The starting design was a 115-residue nanobody (VHH) that sat with all three CDR loops against a mostly helical surface of its target, 50S ribosomal protein L29 from Fusobacterium. All structures and binding effects described here are predictions, and experiments might show something different.

Target sequence: MTKLESTKKAICGQLGIKNREMVEEKLNSLAIDMLKRKNFLKKMNMTGKKNIEELSEKYTEITGRIIQKIKEINGIL

Starting nanobody: QLQLVESGGGLVQAGGSMRLSCAASRNLDNYMVGWHRQAPGKQRELVAKILDSTANYADSVKGRFTISRDNTKNTVYLQMNSLKVEDTAVYYCAALDLAIFKTYWGQGTQVTVSS

Computed backbone of the complex, before any changes:
């Protein structure tokens, strides 16, 4: 199972999505943002090169997009 | 931490009405809030949920129950009409933090519907 597919399944479980085919494209977009957020933090920690203020801003921005996409999905279902 | 306190449960005759309240210790923006119930010997089930102004219901309660929220009071309500003996359960308020996917639960309130 790919990371994208496993992330989409986890999202569906957490949000109680039963008819995921109605929202598949938006679910893809949401899962991609969740993976980007996770990978971004992992890469920054691994390089030892830190910009805490920039990291905090990007994390907040991605988190806001994630929340908005969840609200969009919920409005369709 | 988010704290949730349910109130409004009790004993009611079949066909009657009851309103449950879930008071939150902070603003519920960006939370998906729901009511779940668990009858004796059964698994906990989702009854209703609300995010912003969009509400969803279990088939067994559609048309009888209404979930609503008052953001000025940080409170979510469940209006239960045309109650049946089968609605007897402990009702739990739950709030899912959409940023971190963590769910907070209240202590539960007993609803008993007698025939």
């Amino acid at each position: 199972m790919t990371k994208l597919e496993s992330t989409k399944k986890a999202i569906c479980g957490q949000l109680g999505i039963k008819n995921r085919e109605m929202v598949e494209e938006k679910l893809n977009s949401l899962a991609i943002d969740m993976l980007k957020r996770k990978n971004f933090l992992k890469k920054m920690n691994m390089t030892g090169k830190k910009n805490i203020e920039e990291l905090s801003e990007k994390y907040t921005e991605i988190t806001g997009r994630i929340i908005q996409k969840i609200k969009e999905i919920n409005g369709i279902l | 931490q988010l704290q949730l306190v349910e109130s409004g449960g009790g004993l009611v005759q079949a066909g009657g009405s009851m309103r449950l309240s879930c008071a939150a210790s902070r603003n519920l923006d960006n939370y998906m809030v729901g009511w779940h119930r668990q009858a004796p010997g059964k698994q906990r089930e989702l009854v209703a949920k609300i995010l912003d102004s969009t509400a969803n219901y279990a088939d067994s309660v559609k048309g009888r129950f209404t979930i609503s929220r008052d953001n000025t009071k940080n409170t979510v309500y469940l209006q239960m009409n045309s109650l049946k003996v089968e609605d007897t359960a402990v009702y739990y308020c739950a709030a899912l933090d959409l940023a971190i996917f963590k769910t907070y639960w209240g202590q539960g309130t007993q609803v008993t519907v007698s025939s």

Residues are numbered sequentially along each chain, not by an antibody scheme. In CDR3, Phe101 lay against target Ile11, Gln14, Met34 and Ile70, and Leu98 also rested on Ile70. Target Lys71 formed a hydrogen bond with Asn30 of CDR1 and a salt bridge with Asp52 of CDR2. Binder Asn30 also touched target Ile67, binder Leu51 leaned on target Lys71 and Asn74, and binder Lys49 hydrogen-bonded to the backbone of target Leu15.

The first binder swap, Met32→Arg in CDR1, was predicted to improve binding. Methionine had only grazed target Leu15 and Asn74, whereas arginine lay against Leu15 and hydrogen-bonded to the target backbone at Gln14 and Leu15. Its guanidinium group suits exposed carbonyl oxygens, which probably outweighed the loss of binder Lys49's bond to Leu15. This variant became the running best.

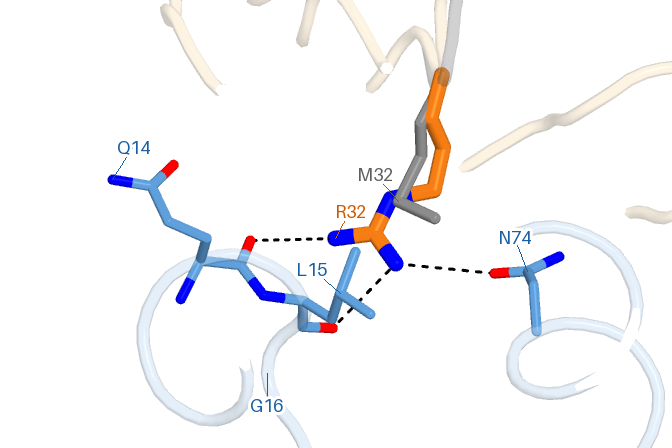
Met32→Arg near target Gln14, Leu15, Gly16 and Asn74, with the old side chain gray, the new one orange and target residues blue. In every panel, a dashed line is a polar contact in that particular model; only those that persist from model to model count as bonds in the text.

With Leu98→Asp in CDR3, computed binding went down sharply. Leucine had rested against target Ile70 and Lys71, and the variant could not be placed reliably on the target. A short, charged side chain was probably a poor partner for the nonpolar Ile70, even with a lysine nearby.

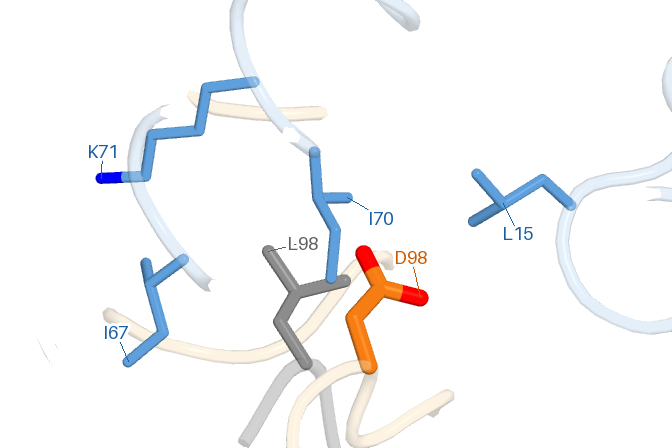
Leu98→Asp, laid onto the earlier design's pose, with target Leu15, Ile67, Ile70 and Lys71.

Asp52→Lys in CDR2 made predicted affinity fall steeply. No dependable pose emerged, but the chemistry suggested a cause: the swap removed the salt bridge to target Lys71 and put a like charge beside it.

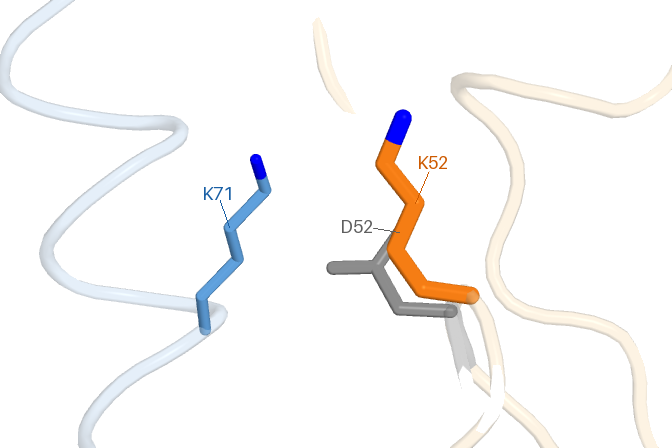
Asp52→Lys beside target Lys71.

Phe101→Tyr was predicted to impair binding severely. The phenyl ring had sat among target Ile11, Gln14, Leu15, Met34 and Ile70, a largely hydrophobic patch. The variant's placement was uncertain, though the added hydroxyl may have lacked room there, or a partner to replace the water it would shed.

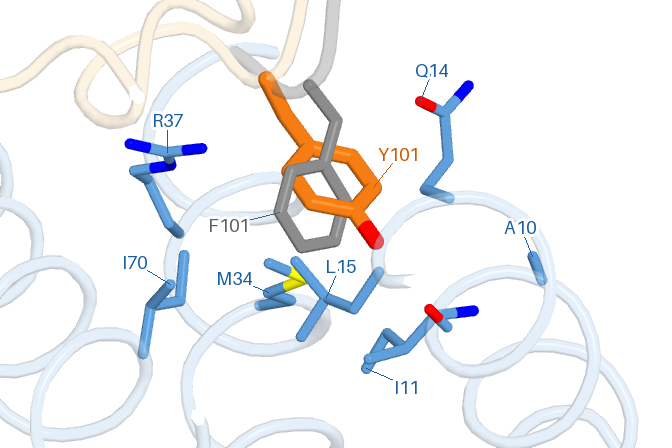
Phe101→Tyr among target residues including Ile11, Gln14, Leu15, Met34 and Ile70.

Computed binding went down with Ala99→Ser in CDR3. Like alanine, serine touched target Ile67 and hydrogen-bonded through its backbone to target Arg37. The unchanged contacts did not explain the drop, although a hydroxyl may be less welcome beside isoleucine than a plain methyl group.

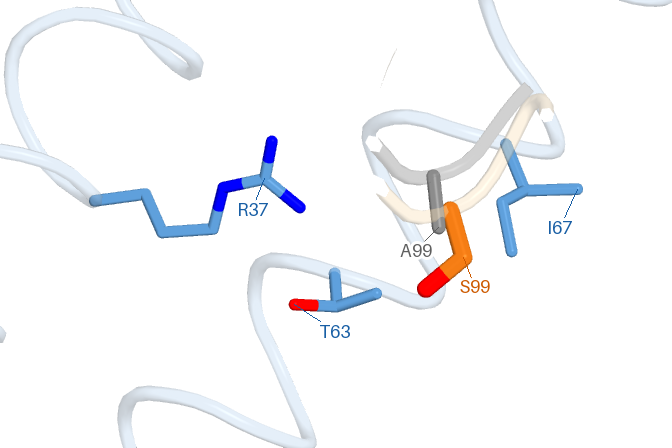
Ala99→Ser with target Arg37, Thr63 and Ile67.

Lys49→Ile in CDR2 left predicted affinity about the same. Lysine had brushed target Leu15 and Asn74, and isoleucine brushed only Asn74. Elsewhere, binder Thr103 gained a hydrogen bond to target Gln14, while binder Asn30 lost its contacts with target Ile67 and Lys71. These changes may have offset each other, and the swap was not kept.

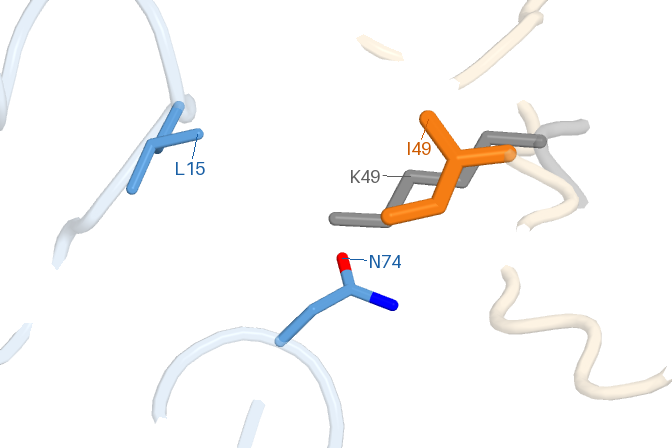
Lys49→Ile near target Leu15 and Asn74.

For Leu51→Tyr, also in CDR2, predicted affinity fell a long way. Leucine had fitted against target Lys71 and Asn74, where it could cover the hydrocarbon stem of the lysine. A larger, rigid ring may not have suited that space, but there was no trustworthy pose to confirm this.

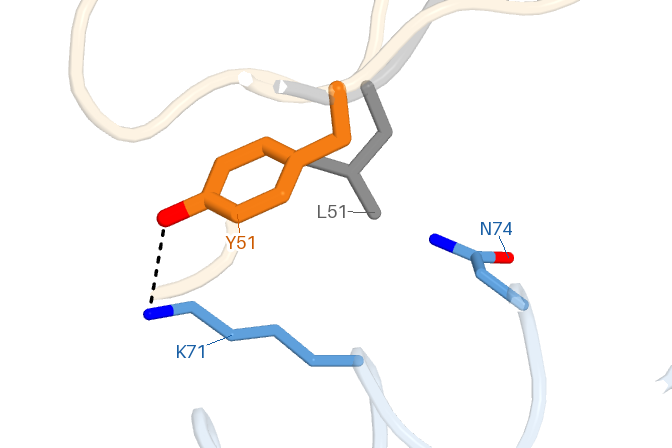
Leu51→Tyr beside target Lys71 and Asn74.

Phe101→Glu sent computed binding far down. The variant had no well-defined position on the target. Placing a carboxylate where the ring had met target Ile11, Leu15, Met34 and Ile70 would be expected to sacrifice hydrophobic contact and add the cost of burying a charge.

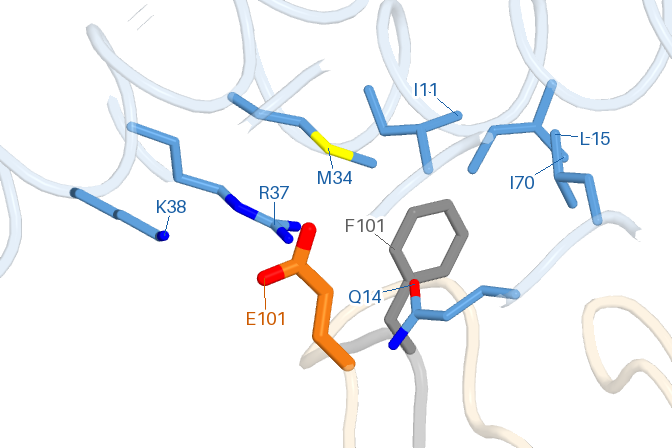
Phe101→Glu with target Ile11, Gln14, Leu15, Met34, Arg37, Lys38 and Ile70.

Leu98→Met was predicted to impair binding greatly. Whether methionine could take over leucine's contacts with target Ile70 and Lys71 was unclear, since the complex was not modelled with confidence. As methionine is also nonpolar, the result suggested that leucine's branched shape mattered as well as its hydrophobicity.

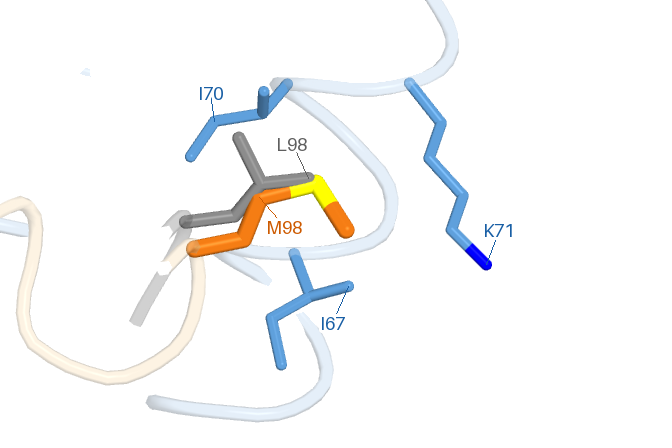
Leu98→Met with target Ile67, Ile70 and Lys71.

Predicted affinity fell with Thr103→Leu in CDR3. Threonine had made glancing contact with target Gln14, and leucine made no consistent contact at all. A small polar residue may have suited this edge of the interface better, though such a faint contact was thin evidence.

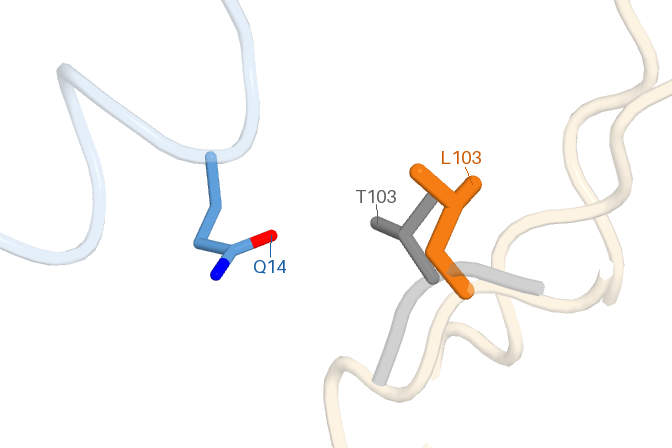
Thr103→Leu near target Gln14.

After Arg32→Gly, computed binding went down steeply. Glycine had no side chain to reach the target backbone at Gln14 and Leu15 or to lie against Leu15, and no reliable pose was found. It may also have made CDR1 more flexible.

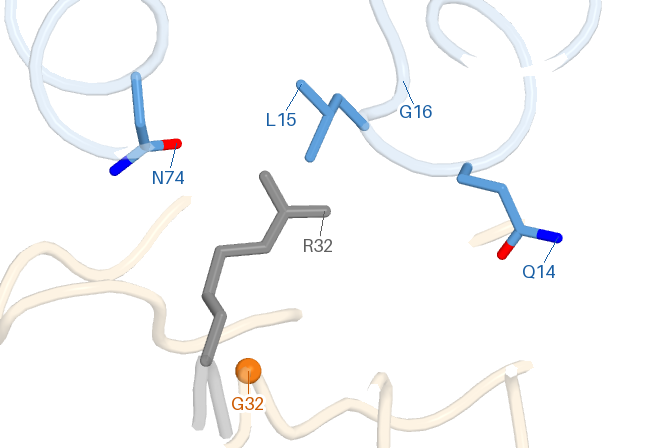
Arg32→Gly with target Gln14, Leu15, Gly16 and Asn74.

Leu98→Glu brought a large fall in predicted affinity. Glutamate reaches farther than aspartate, yet it too left the binder's placement unresolved. Any attraction to target Lys71 apparently could not replace the fit of leucine against that residue and Ile70.

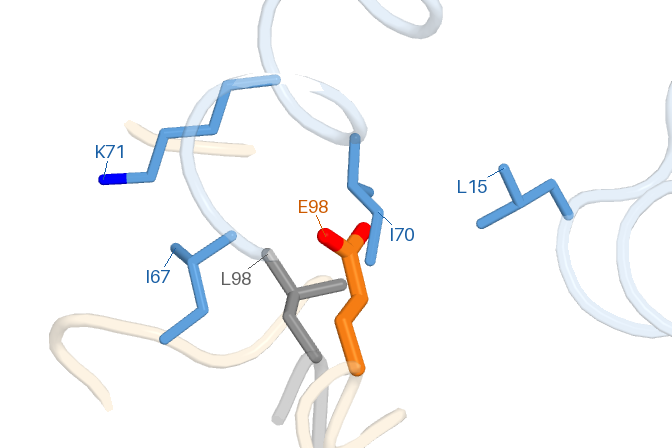
Leu98→Glu, laid onto the earlier design's pose, with target Leu15, Ile67, Ile70 and Lys71.

Leu51→His was predicted to impair binding heavily. As with tyrosine, a ring bearing polar atoms replaced the leucine that had met target Lys71 and Asn74, and the pose became uncertain. Together, the two variants pointed to a preference for an aliphatic side chain here.

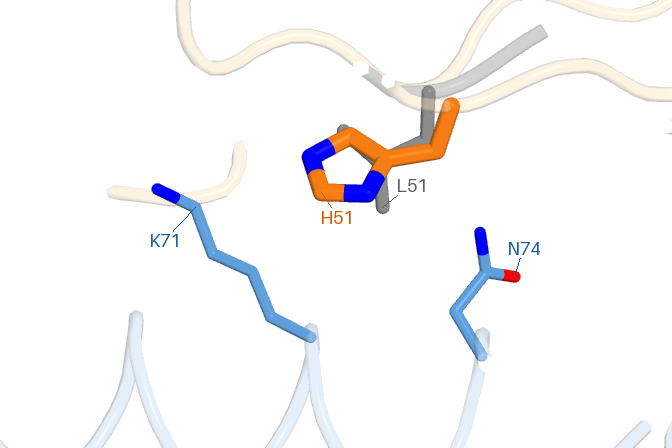
Leu51→His beside target Lys71 and Asn74.

With Ala99→Trp, computed binding dropped far below that of the running best. Tryptophan kept the backbone bond to target Arg37 and the contact with Ile67, and also reached target Thr63. Binder Lys49 and Thr103 gained hydrogen bonds to target Asn74 and Gln14, respectively, but binder Asn30 came away from target Ile67 and Lys71. Asn30 had done the same in Lys49→Ile with no net predicted cost, so the bulk of the indole itself may have been the difficulty.

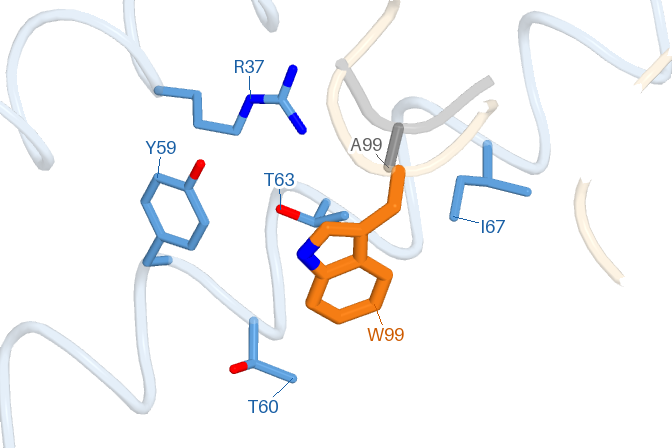
Ala99→Trp with target Arg37, Tyr59, Thr60, Thr63 and Ile67.

Leu96→Thr in CDR3 caused predicted affinity to fall sharply. Leucine had only skimmed target Gln14 and Leu15, and threonine held no lasting contact. However, binder Arg32 lost its bond to the backbone of target Leu15, and binder Phe101 lost touch with target Ile11. Leu96 therefore seemed to help by propping up its neighbors.

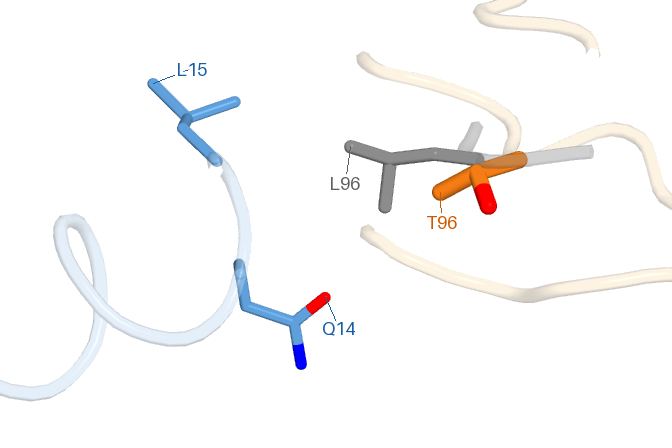
Leu96→Thr near target Gln14 and Leu15.

With Phe101→Leu, computed binding went up. Leucine retained the contacts with target Ile11, Gln14, Met34 and Ile70 and gave up the one with Leu15. No added contact accounted for the gain, but a smaller side chain that remained wholly nonpolar may have settled into the patch more easily. The running best now carried Met32→Arg + Phe101→Leu.

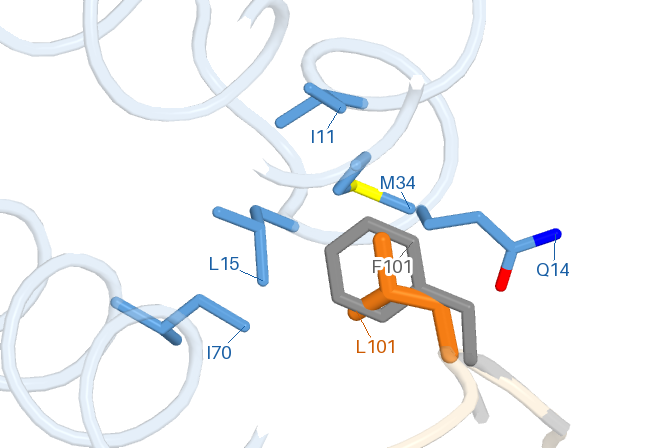
Phe101→Leu among target Ile11, Gln14, Leu15, Met34 and Ile70.

Thr54→Val in CDR2 was predicted to leave binding essentially unchanged. The two residues are similar in shape, and each only grazed target Asn74, so the threonine hydroxyl appeared to contribute little. The running best kept threonine.

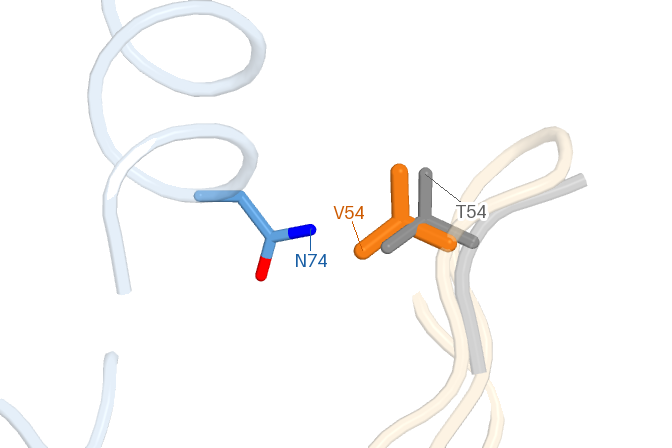
Thr54→Val near target Asn74.

Predicted affinity rose with Lys49→His. Lysine had been in light contact with target Leu15 and Asn74, and histidine just reached Asn74, which did not explain the rise. Removing the positive charge was unlikely to be the whole reason, since isoleucine had also done that. The swap joined the running best.

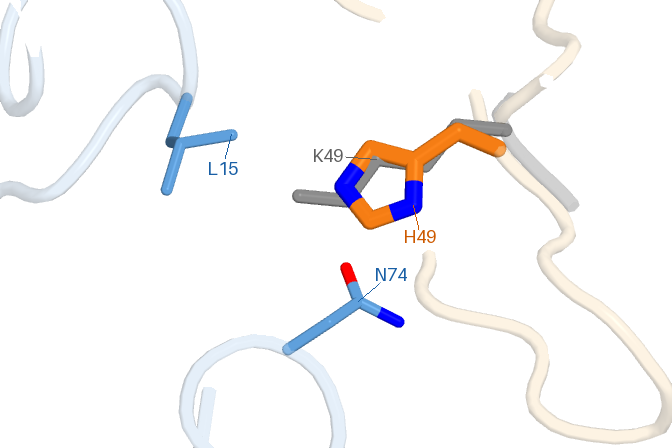
Lys49→His near target Leu15 and Asn74.

Arg32→Leu was predicted to impair binding by a wide margin. In the running best, arginine hydrogen-bonded to target Asn74 and the backbone of target Leu15, whereas leucine kept only the nonpolar contact with Leu15. The binder shifted, bringing its Leu96 against target Gln14, while its Asn30 and Leu98 lost their interactions with target Lys71 and its Ala99 left target Ile67. Arginine's hydrogen bonds thus appeared to help orient the whole nanobody.

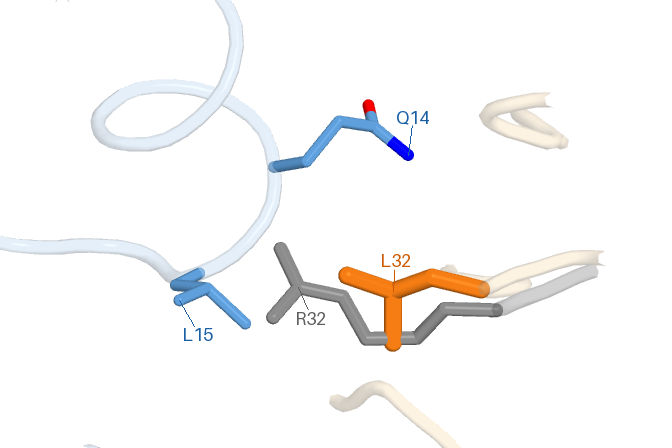
Arg32→Leu, with the old binder laid onto the new pose, beside target Gln14 and Leu15.

The best design overall was Met32→Arg + Lys49→His + Phe101→Leu. Its predicted affinity was far above that of the starting nanobody, and its interface was modelled with confidence.

Final nanobody: QLQLVESGGGLVQAGGSMRLSCAASRNLDNYRVGWHRQAPGKQRELVAHILDSTANYADSVKGRFTISRDNTKNTVYLQMNSLKVEDTAVYYCAALDLAILKTYWGQGTQVTVSS

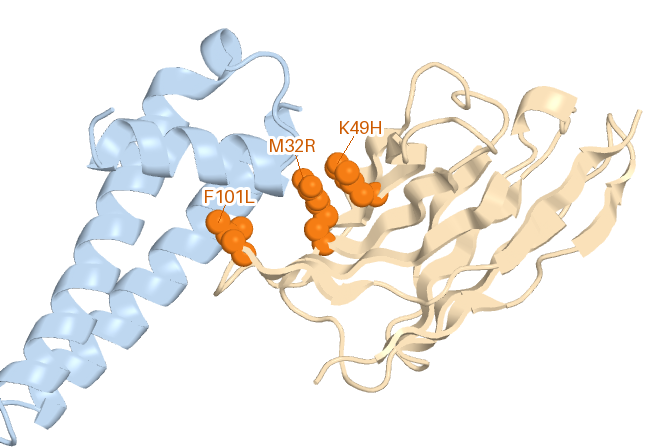
The whole final complex, with the target pale blue, the binder pale orange and the side chains from Met32→Arg + Lys49→His + Phe101→Leu as orange spheres.

Against this target, the predictions favored a binder with closely fitting aliphatic side chains, held in place by polar anchors. Leucine was the best residue tried at binder position 101, where it finally lay against target Met34 and Ile70 and bonded through its backbone to Gln14. Leucine was also preferred at 98, against target Ile67, Ile70 and Lys71, and at 51, against target Lys71 and Asn74. Position 99 did best with a small alanine beside target Ile67, its backbone bonded to Arg37. The polar anchors were binder Arg32, reaching target Asn74 and the Leu15 backbone, and binder Asp52, paired with target Lys71. Binder Asn30 also bonded to that lysine but was never varied. Around these positions, the predictions favored a supporting leucine at 96, histidine at 49 and threonine at 103, while 54 accepted threonine or valine.

The predictions argued against a hydroxyl or a charge at 101, acids or methionine at 98, polar rings at 51, added bulk or polarity at 99, a positive charge at 52, and residues unable to make arginine's hydrogen bonds at 32.